# Side chain by side chain: a minibinder for a copper amine oxidase-like domain

The target is a copper amine oxidase-like N-terminal domain-containing protein from Eubacteriales, or possibly one domain of it: MKRKLALWGVIALTLSSLLGTVWAANKLYPIKASLNNNYKYTLDGKQIMKNVPAIIYNNQVYAPIYNLAKDLGYSVTVTESETNLVKSTTSTPTTPAQPSDTVTIDRAQIIAINFADDTVTVVPAGKSTDTKNQIVLKVTPETAIQNSKNKKAYKLSDLNTGIDVKVVHSSAMTKSIPPQTTAYSITIL

The starting design is a 66-residue minibinder: QFLLLYDNLPPLDLDDGEVRTSPQRKFIARRDDDGNLRIVASPARMEIRKVNGKYEVTLYVPALPQ

Computed backbone of the complex, before any changes:
């Protein structure tokens, strides 16, 4: 009994060996890998994750979790102790019409970044990472991304999970879980 | 056997000899009792360097099996 995710064909899950070494690994060890910009990912024979590079080490492929989860119909929640994939519900993002009605979150933690749809998922400070506390922020070309200390302009690719940010977003939010909205600014704290 | 994943790949607009570094996580997937994938993350770092027109990736990860 080995096929649990027929959709992937190439995914194999083994639950045991690596967990035993995590506590001994406060050190990080370098491994050399190569990058394949022309890698083709398929799902049941149909190409997915177009233009997404792969990282190759010892004939093993590393794939970006957020792009993969999206094309499987999942969202990703990452905390310090858990990464969880939750089946995405269908949602219709509300297009922002204006800068008039905004919401400011003085401090939130980035828990996911999705470059395929340009979204950042945050949880306001003091709240658990439960899906109901998550907010999906759509990043547009108009979204200001900056660092509080120098106010230099940053790009979505300069953000990382686990950092604290100040967010200004549209008051218009979808009714999905988690709700989605448009970011007007993201300031790295 | 594990599915090995990383967070995100930074932009690949490097000049030859240029190095770009980003925080990452090493993810290992497992299935829970409800049939959902659960992924265990460990801290990691990625370093990308362009060498002779090819990208070289160094992952800084917790101890690896031999």
């Amino acid at each position: 009994m080995k096929r649990k995710l027929a959709l992937w064909g190439v995914i194999a899950l083994t639950l045991s060996s690596l967990l035993g070494t995590v506590w001994a690994a406060n050190k990080l060890y370098p491994i050399k890998a190569s990058l394949n910009n022309n890698y083709k990912y398929t799902l049941d024979g149909k190409q997915i994750m177009k233009n997404v590079p792969a990282i190759i080490y010892n004939n093993q492929v590393y794939a970006p979790i957020y792009n993969l989860a999206k094309d499987l119909g999942y969202s990703v929640t990452v905390t310090e102790s858990e990464t969880n994939l939750v089946k995405s519900t269908t949602s219709t993002p509300t297009t922002p019409a204006q800068p008039s009605d905004t919401v400011t979150i003085d401090r939130a933690q980035i828990i996911a970044i999705n470059f395929a749809d340009d979204t950042v998922t945050v949880v306001p400070a003091g709240k658990s990472t439960d899906t109901k506390n998550q907010i999906v922020l759509k990043v547009t070309p108009e979204t200001a991304i900056q660092n509080s200390k120098n106010k230099k302009a940053y790009k979505l690719s300069d953000l990382n999970t686990g950092i604290d940010v100040k967010v200004v977003h549209s008051s218009a939010m979808t009714k999905s879980i988690p709700p989605q909205t448009t970011a007007y600014s993201i300031t790295i704290l | 056997q594990f599915l090995l994943l990383y967070d995100n790949l930074p932009p690949l607009d490097l000049d030859d000899g240029e190095v770009r570094t980003s925080p990452q996580r090493k993810f290992i997937a497992r299935r829970d009792d409800d049939g959902n994938l659960r992924i265990v993350a460990s801290p990691a770092r990625m370093e990308i360097r362009k060498v002779n027109g090819k990208y070289e990736v160094t992952l800084y990860v917790p101890a690896l099996p031999q």

The site consists largely of exposed strands. The binder's first strand makes backbone hydrogen bonds with target Ala63 and Ile65, its third with target Thr83, and its fourth with target Tyr29, Ile31 and Ala33. Around these bonds, side chains meet target residues such as Leu28, Pro30, Leu35, Ile55 and Tyr62.

Every structure here, and every gain, loss or tie, is computed rather than measured. Each candidate makes one or two swaps in the baseline, the best design so far, and only an improvement is carried forward.

## The fourth strand and its neighbours

The first candidate combines I39A and L59V. Binder Ile39 rests against target Thr83 and Leu85, while binder Leu59 meets target Ile31 and Tyr62. Following these swaps, the complex is predicted to be less stable. No reliable pose emerges, so the new contacts are unknown. Both side chains shrink, which could leave gaps in the packing, but neither can be blamed alone.

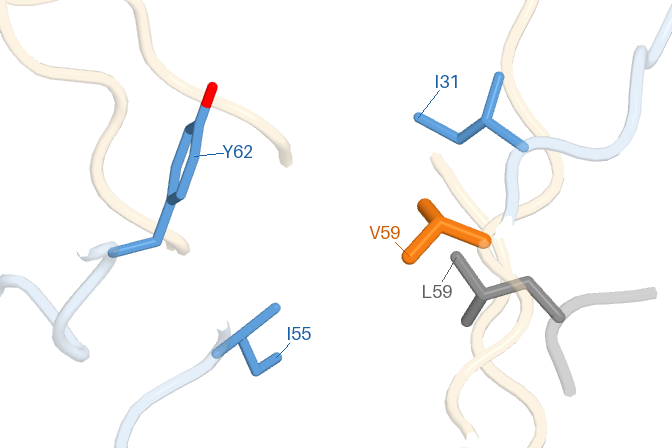
L59V beside target Ile31, Ile55 and Tyr62, with the old side chain in gray, the new one in orange and target residues in blue. Throughout, dashed lines are the polar contacts of just the one model drawn; the text counts only contacts that most of the models share.

Next comes Y60D, replacing a ring that lies on target Leu28 and Pro30. What it does, basically, is reduce predicted binding, leaving the binder's placement uncertain. A short, charged aspartate is probably poor cover for these nonpolar residues.

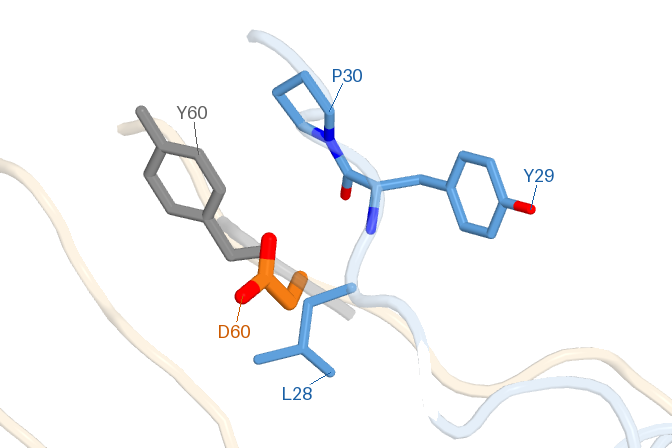
Y60D laid onto the earlier pose, near target Leu28, Tyr29 and Pro30.

V57D arrives with P65T. Binder Val57 nestles among target Ala33, Leu35 and Ile55, whereas Pro65, in the binder's tail, has no lasting contact. The change seems to hurt modelled binding. There is no dependable structure to inspect, but burying a charge at position 57 is the likelier problem.

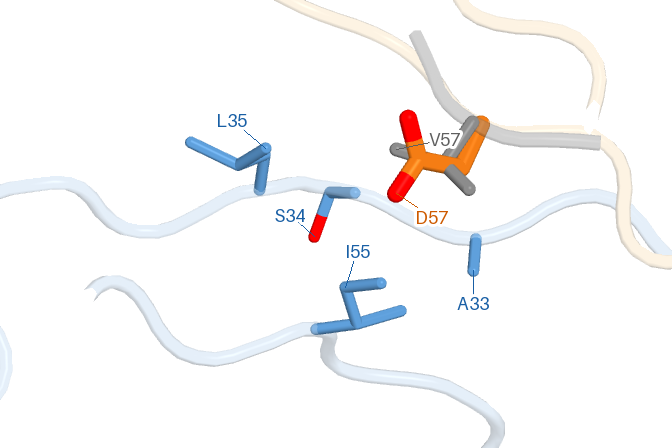
V57D laid onto the earlier pose, among target Ala33, Leu35 and Ile55.

Y55D and Y60S both alter the fourth strand, where Tyr55 grazes target Leu35 and Asn37, and Tyr60 covers target Leu28 and Pro30. Here's my read on the prediction: probably a loss in affinity. The pose is unresolved. Losing the ring at 60 would fit the aspartate result, though the new charge at 55 may contribute.

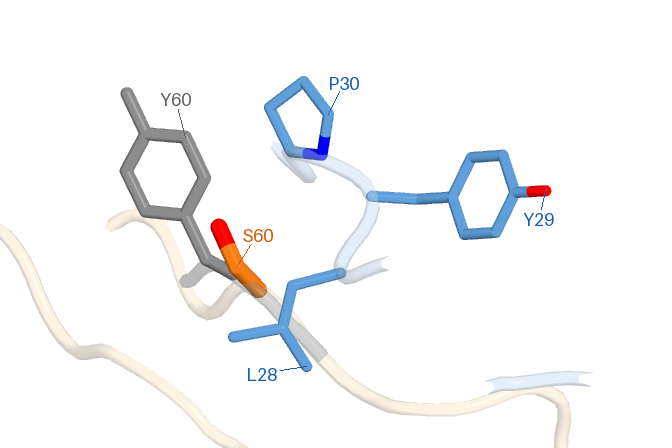
Y60S laid onto the earlier pose, beside target Leu28, Tyr29 and Pro30.

## Around target Tyr62 and Ile65

Y6H changes a first-strand tyrosine that touches target Ile55, Tyr62, Ala63 and Pro64, and whose backbone bonds to target Ala63 and Ile65. The binder carrying it is predicted to underperform the baseline and cannot be placed with confidence. Histidine's more polar ring may suit this greasy patch poorly.

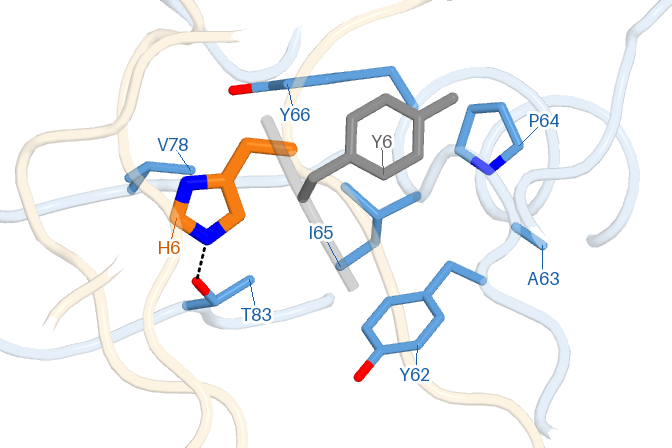
Y6H with target residues including Tyr62, Ala63, Pro64 and Ile65.

On the second strand, F27E replaces a ring that leans on target Ile65 and Thr83. With this swap, the modelled association seems to deteriorate, and no clear pose remains. Glutamate presumably gives up nonpolar packing and pays to shed water beside the target's isoleucine.

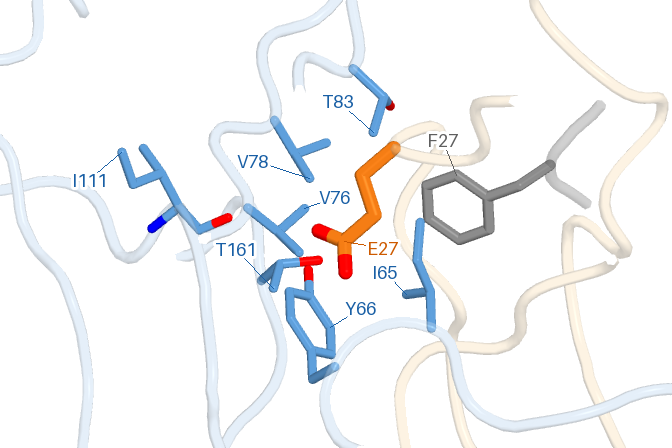
F27E laid onto the earlier pose, with target residues including Ile65, Val78 and Thr83.

Y6V and L59I change residues that both touch target Tyr62, with binder Leu59 also reaching target Ile31. Following the pair, the computed complex is less stable, and its contacts cannot be read reliably. Both replacements branch close to the backbone, so their shapes may fit differently even though they are hydrophobic.

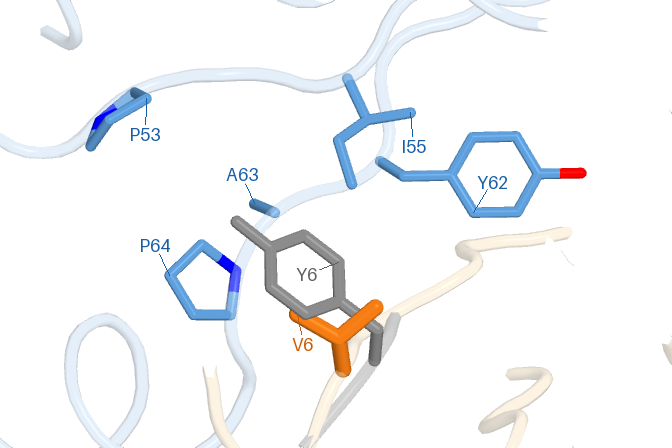
Y6V laid onto the earlier pose, near target Ile55, Tyr62, Ala63 and Pro64.

Another candidate joins L5E to L64I. Binder Leu5 sits against target Ala63 and Ile65, while Leu64 in the binder's tail has no regular partner. The expected effect is weaker binding. No trustworthy pose comes out, but a charge facing nonpolar residues is a more plausible cause than the mild tail swap.

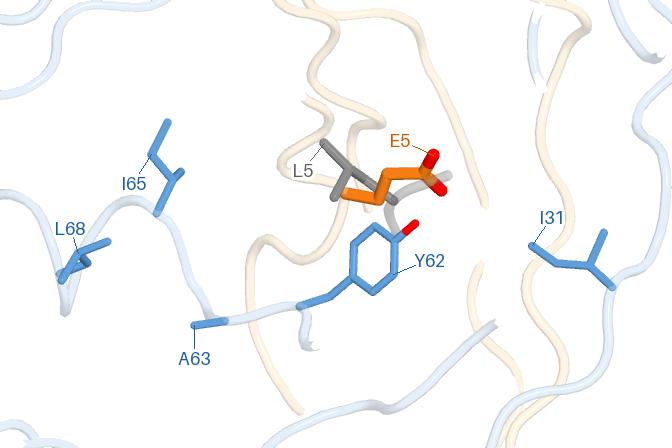
L5E with target Ile31, Tyr62, Ala63, Ile65 and Leu68.

Y6V now appears with F2E. Binder Phe2 makes no sustained contact, and binder Tyr6 covers the patch around target Ile55 and Tyr62. This change seems to do little to predicted binding, so the baseline stays. The new valine keeps the backbone bonds but packs only against target Tyr62, and binder Leu9 trades target Leu35 for Ile55, perhaps filling in. A ring at 6 is thus dispensable in this setting. That casts suspicion on L59I in the earlier pair, although F2E could be compensating here.

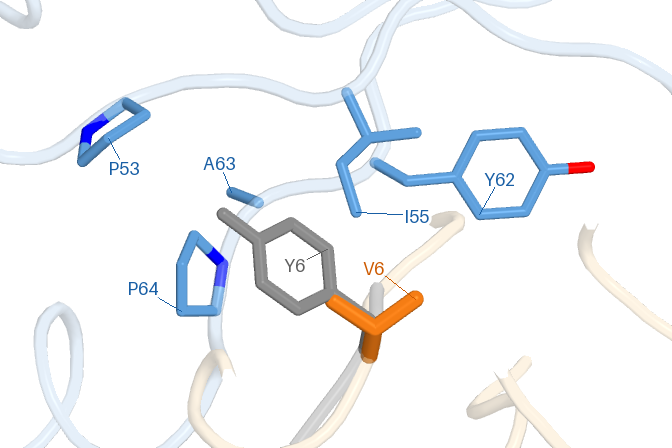
Y6V beside target Pro53, Ile55, Tyr62, Ala63 and Pro64.

## The loops and the rim

L12F and P62F alter binder loop residues that touch target Leu35 and Leu28, respectively. My read on the computed result: probably lower affinity. The arrangement is uncertain. The larger rings might crowd the rim, or losing proline might loosen the end of the fourth strand.

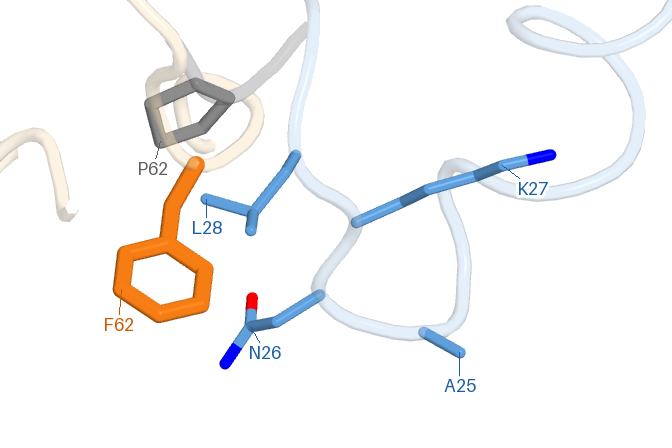
P62F near target Ala25, Asn26, Lys27 and Leu28.

L12A comes paired with R45I. Binder Leu12 lies against target Leu35, and Arg45, on the binder's third strand, just brushes target Leu28. This candidate is expected to bind less well than the baseline, and it has no convincing pose. Both pairs that replace Leu12 fare worse, but the contacts don't establish why.

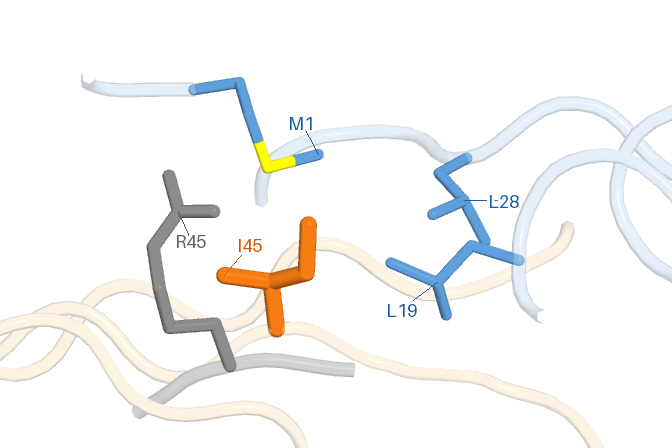
R45I with target Met1, Leu19 and Leu28.

L4M changes a first-strand leucine resting on target Tyr62. With it, the predicted association seems to hold, and the baseline is unchanged. Methionine meets the same tyrosine, while the pose shifts and binder Leu12 leaves target Leu35. A flexible hydrophobic side chain of similar size apparently does much the same job.

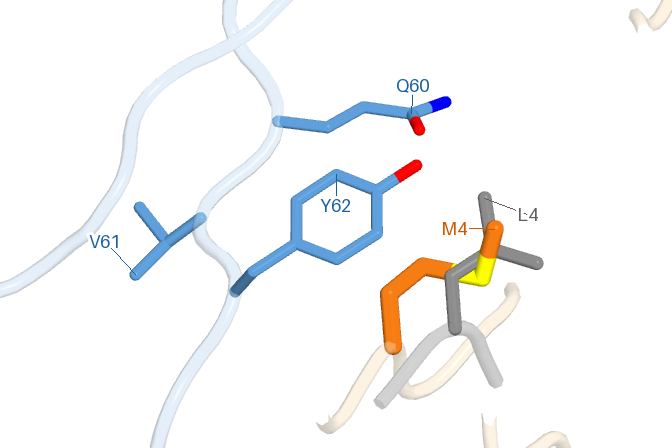
L4M beside target Gln60, Val61 and Tyr62.

## The surfaces at target Leu28, Pro30 and Tyr62

L5V and Y60R replace the leucine on target Ala63 and Ile65 and the tyrosine on target Leu28 and Pro30. Following these swaps, the modelled complex is less stable, with no well-defined geometry. Arginine may be another poor substitute for a ring, though valine's shorter reach could also matter.

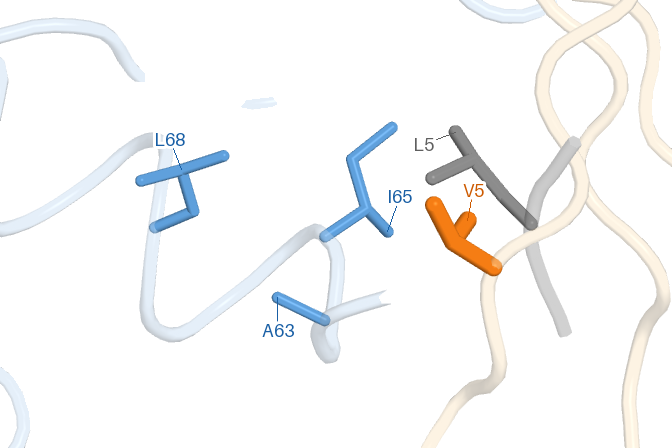
L5V near target Ala63, Ile65 and Leu68.

Y60W changes only the tyrosine lying on target Leu28 and Pro30. What it does is boost predicted binding, and it enters the baseline. Tryptophan keeps both partners and also reaches target Tyr29. The pose shifts, and binder Leu12 loses target Leu35, so that contact appears optional. A broad, largely nonpolar ring without tyrosine's hydroxyl may suit this surface better.

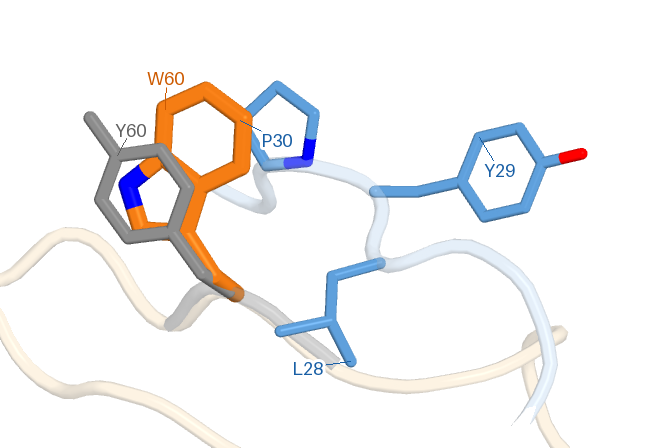
Y60W against target Leu28, Tyr29 and Pro30.

Q1N and K26L are made on top of Trp60. Binder Gln1 has no persistent contact, and Lys26, on the binder's second strand, only skims target Tyr62. The change seems to help predicted binding greatly, and both swaps join the baseline.

Asn1 remains unengaged, but Leu26 now packs against target Tyr62. As the pose shifts, binder Asn8 hydrogen-bonds to the backbone of target Ile113, and binder Pro10 and Pro11 reach target Phe115. Meanwhile, binder Leu9 lets go of target Leu35, and Trp60 of target Tyr29. Trading a charge for a hydrophobic partner to the Tyr62 ring is the likeliest explanation, although K26L is never tested alone.

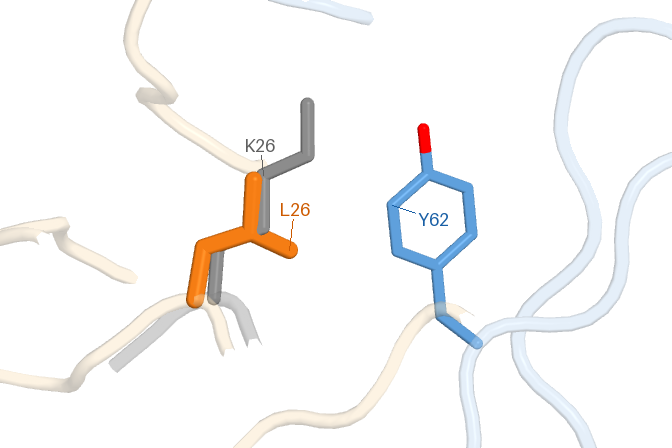
K26L beside target Tyr62, with the old binder laid onto the new pose.

L4I and Y6A return to the first strand. In this baseline, Leu4 touches target Gln60 and Tyr62 and bonds to the backbone of target Ala63, while Tyr6 still covers target Ile55, Tyr62, Ala63 and Pro64. My read on this prediction: probably a large loss in affinity. No credible pose is found. Alanine may remove packing that even valine supplies, and isoleucine may fit awkwardly nearby.

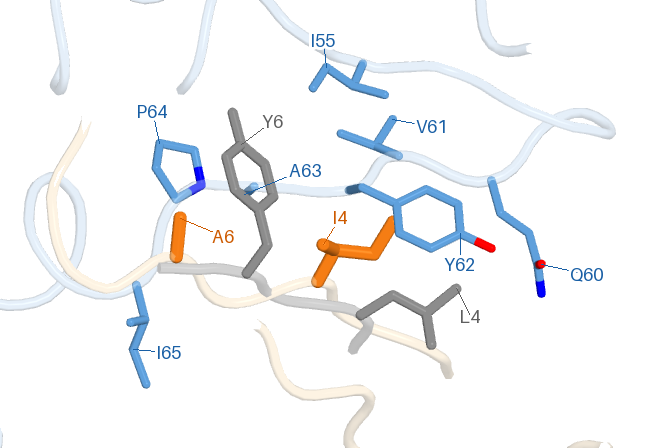
Y6A and L4I laid onto the earlier pose, with target Ile55 and Gln60 through Ile65.

V19T accompanies W60F. Val19, on the binder's second strand, has no stable target partner, and Trp60 lies on target Leu28 and Pro30. The binder carrying both swaps is predicted to outperform the baseline, and replaces it. Phe60 touches the same residues and Thr19 stays unengaged, so these contacts don't explain the gain. Position 60 may favor a nonpolar ring over sheer size, but V19T could share the credit.

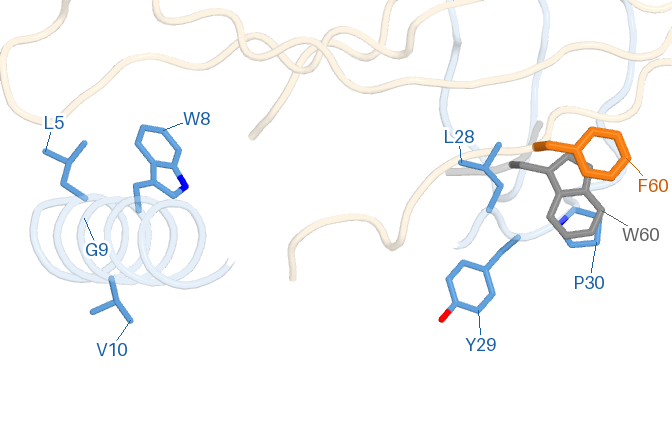
W60F with target residues including Leu28, Tyr29 and Pro30.

## The whole interface

The best design carries Q1N, V19T, K26L and Y60F relative to the start: NFLLLYDNLPPLDLDDGETRTSPQRLFIARRDDDGNLRIVASPARMEIRKVNGKYEVTLFVPALPQ

It is predicted to bind far better than the starting design, with a confidently modelled interface. In the loop after its first strand, Asn8 now hydrogen-bonds to the backbone of target Phe115, Pro11 touches target Phe115 and Ser157, and Asp13 forms a salt bridge with target Lys155. Binder Arg20 also lies near that lysine, a possible source of repulsion.

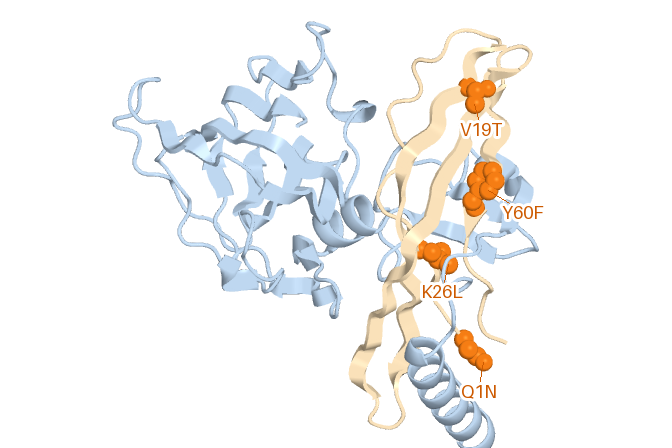
The final complex, with the target in pale blue, the binder in pale orange and side chains that differ from the start as orange spheres.

The predictions favor a binder that pairs its first and fourth strands with the target's backbone and surrounds those bonds with hydrophobic side chains. Binder position 60 does best with an aromatic ring over target Leu28 and Pro30, with phenylalanine in the best design. Target Tyr62 favors nonpolar company: leucine at binder positions 26 and 59, leucine or methionine at 4, and tyrosine at 6, where valine is tolerated in one pairing. Binder Leu5, Phe27, Ile39 and Val57 look worth keeping, though only Phe27 is tested alone.

Above all, the predictions disfavor charged or more polar replacements at binder positions 5, 6, 27, 57 and 60. They also argue against trimming packed side chains to alanine, or assuming that leucine, isoleucine and valine are interchangeable.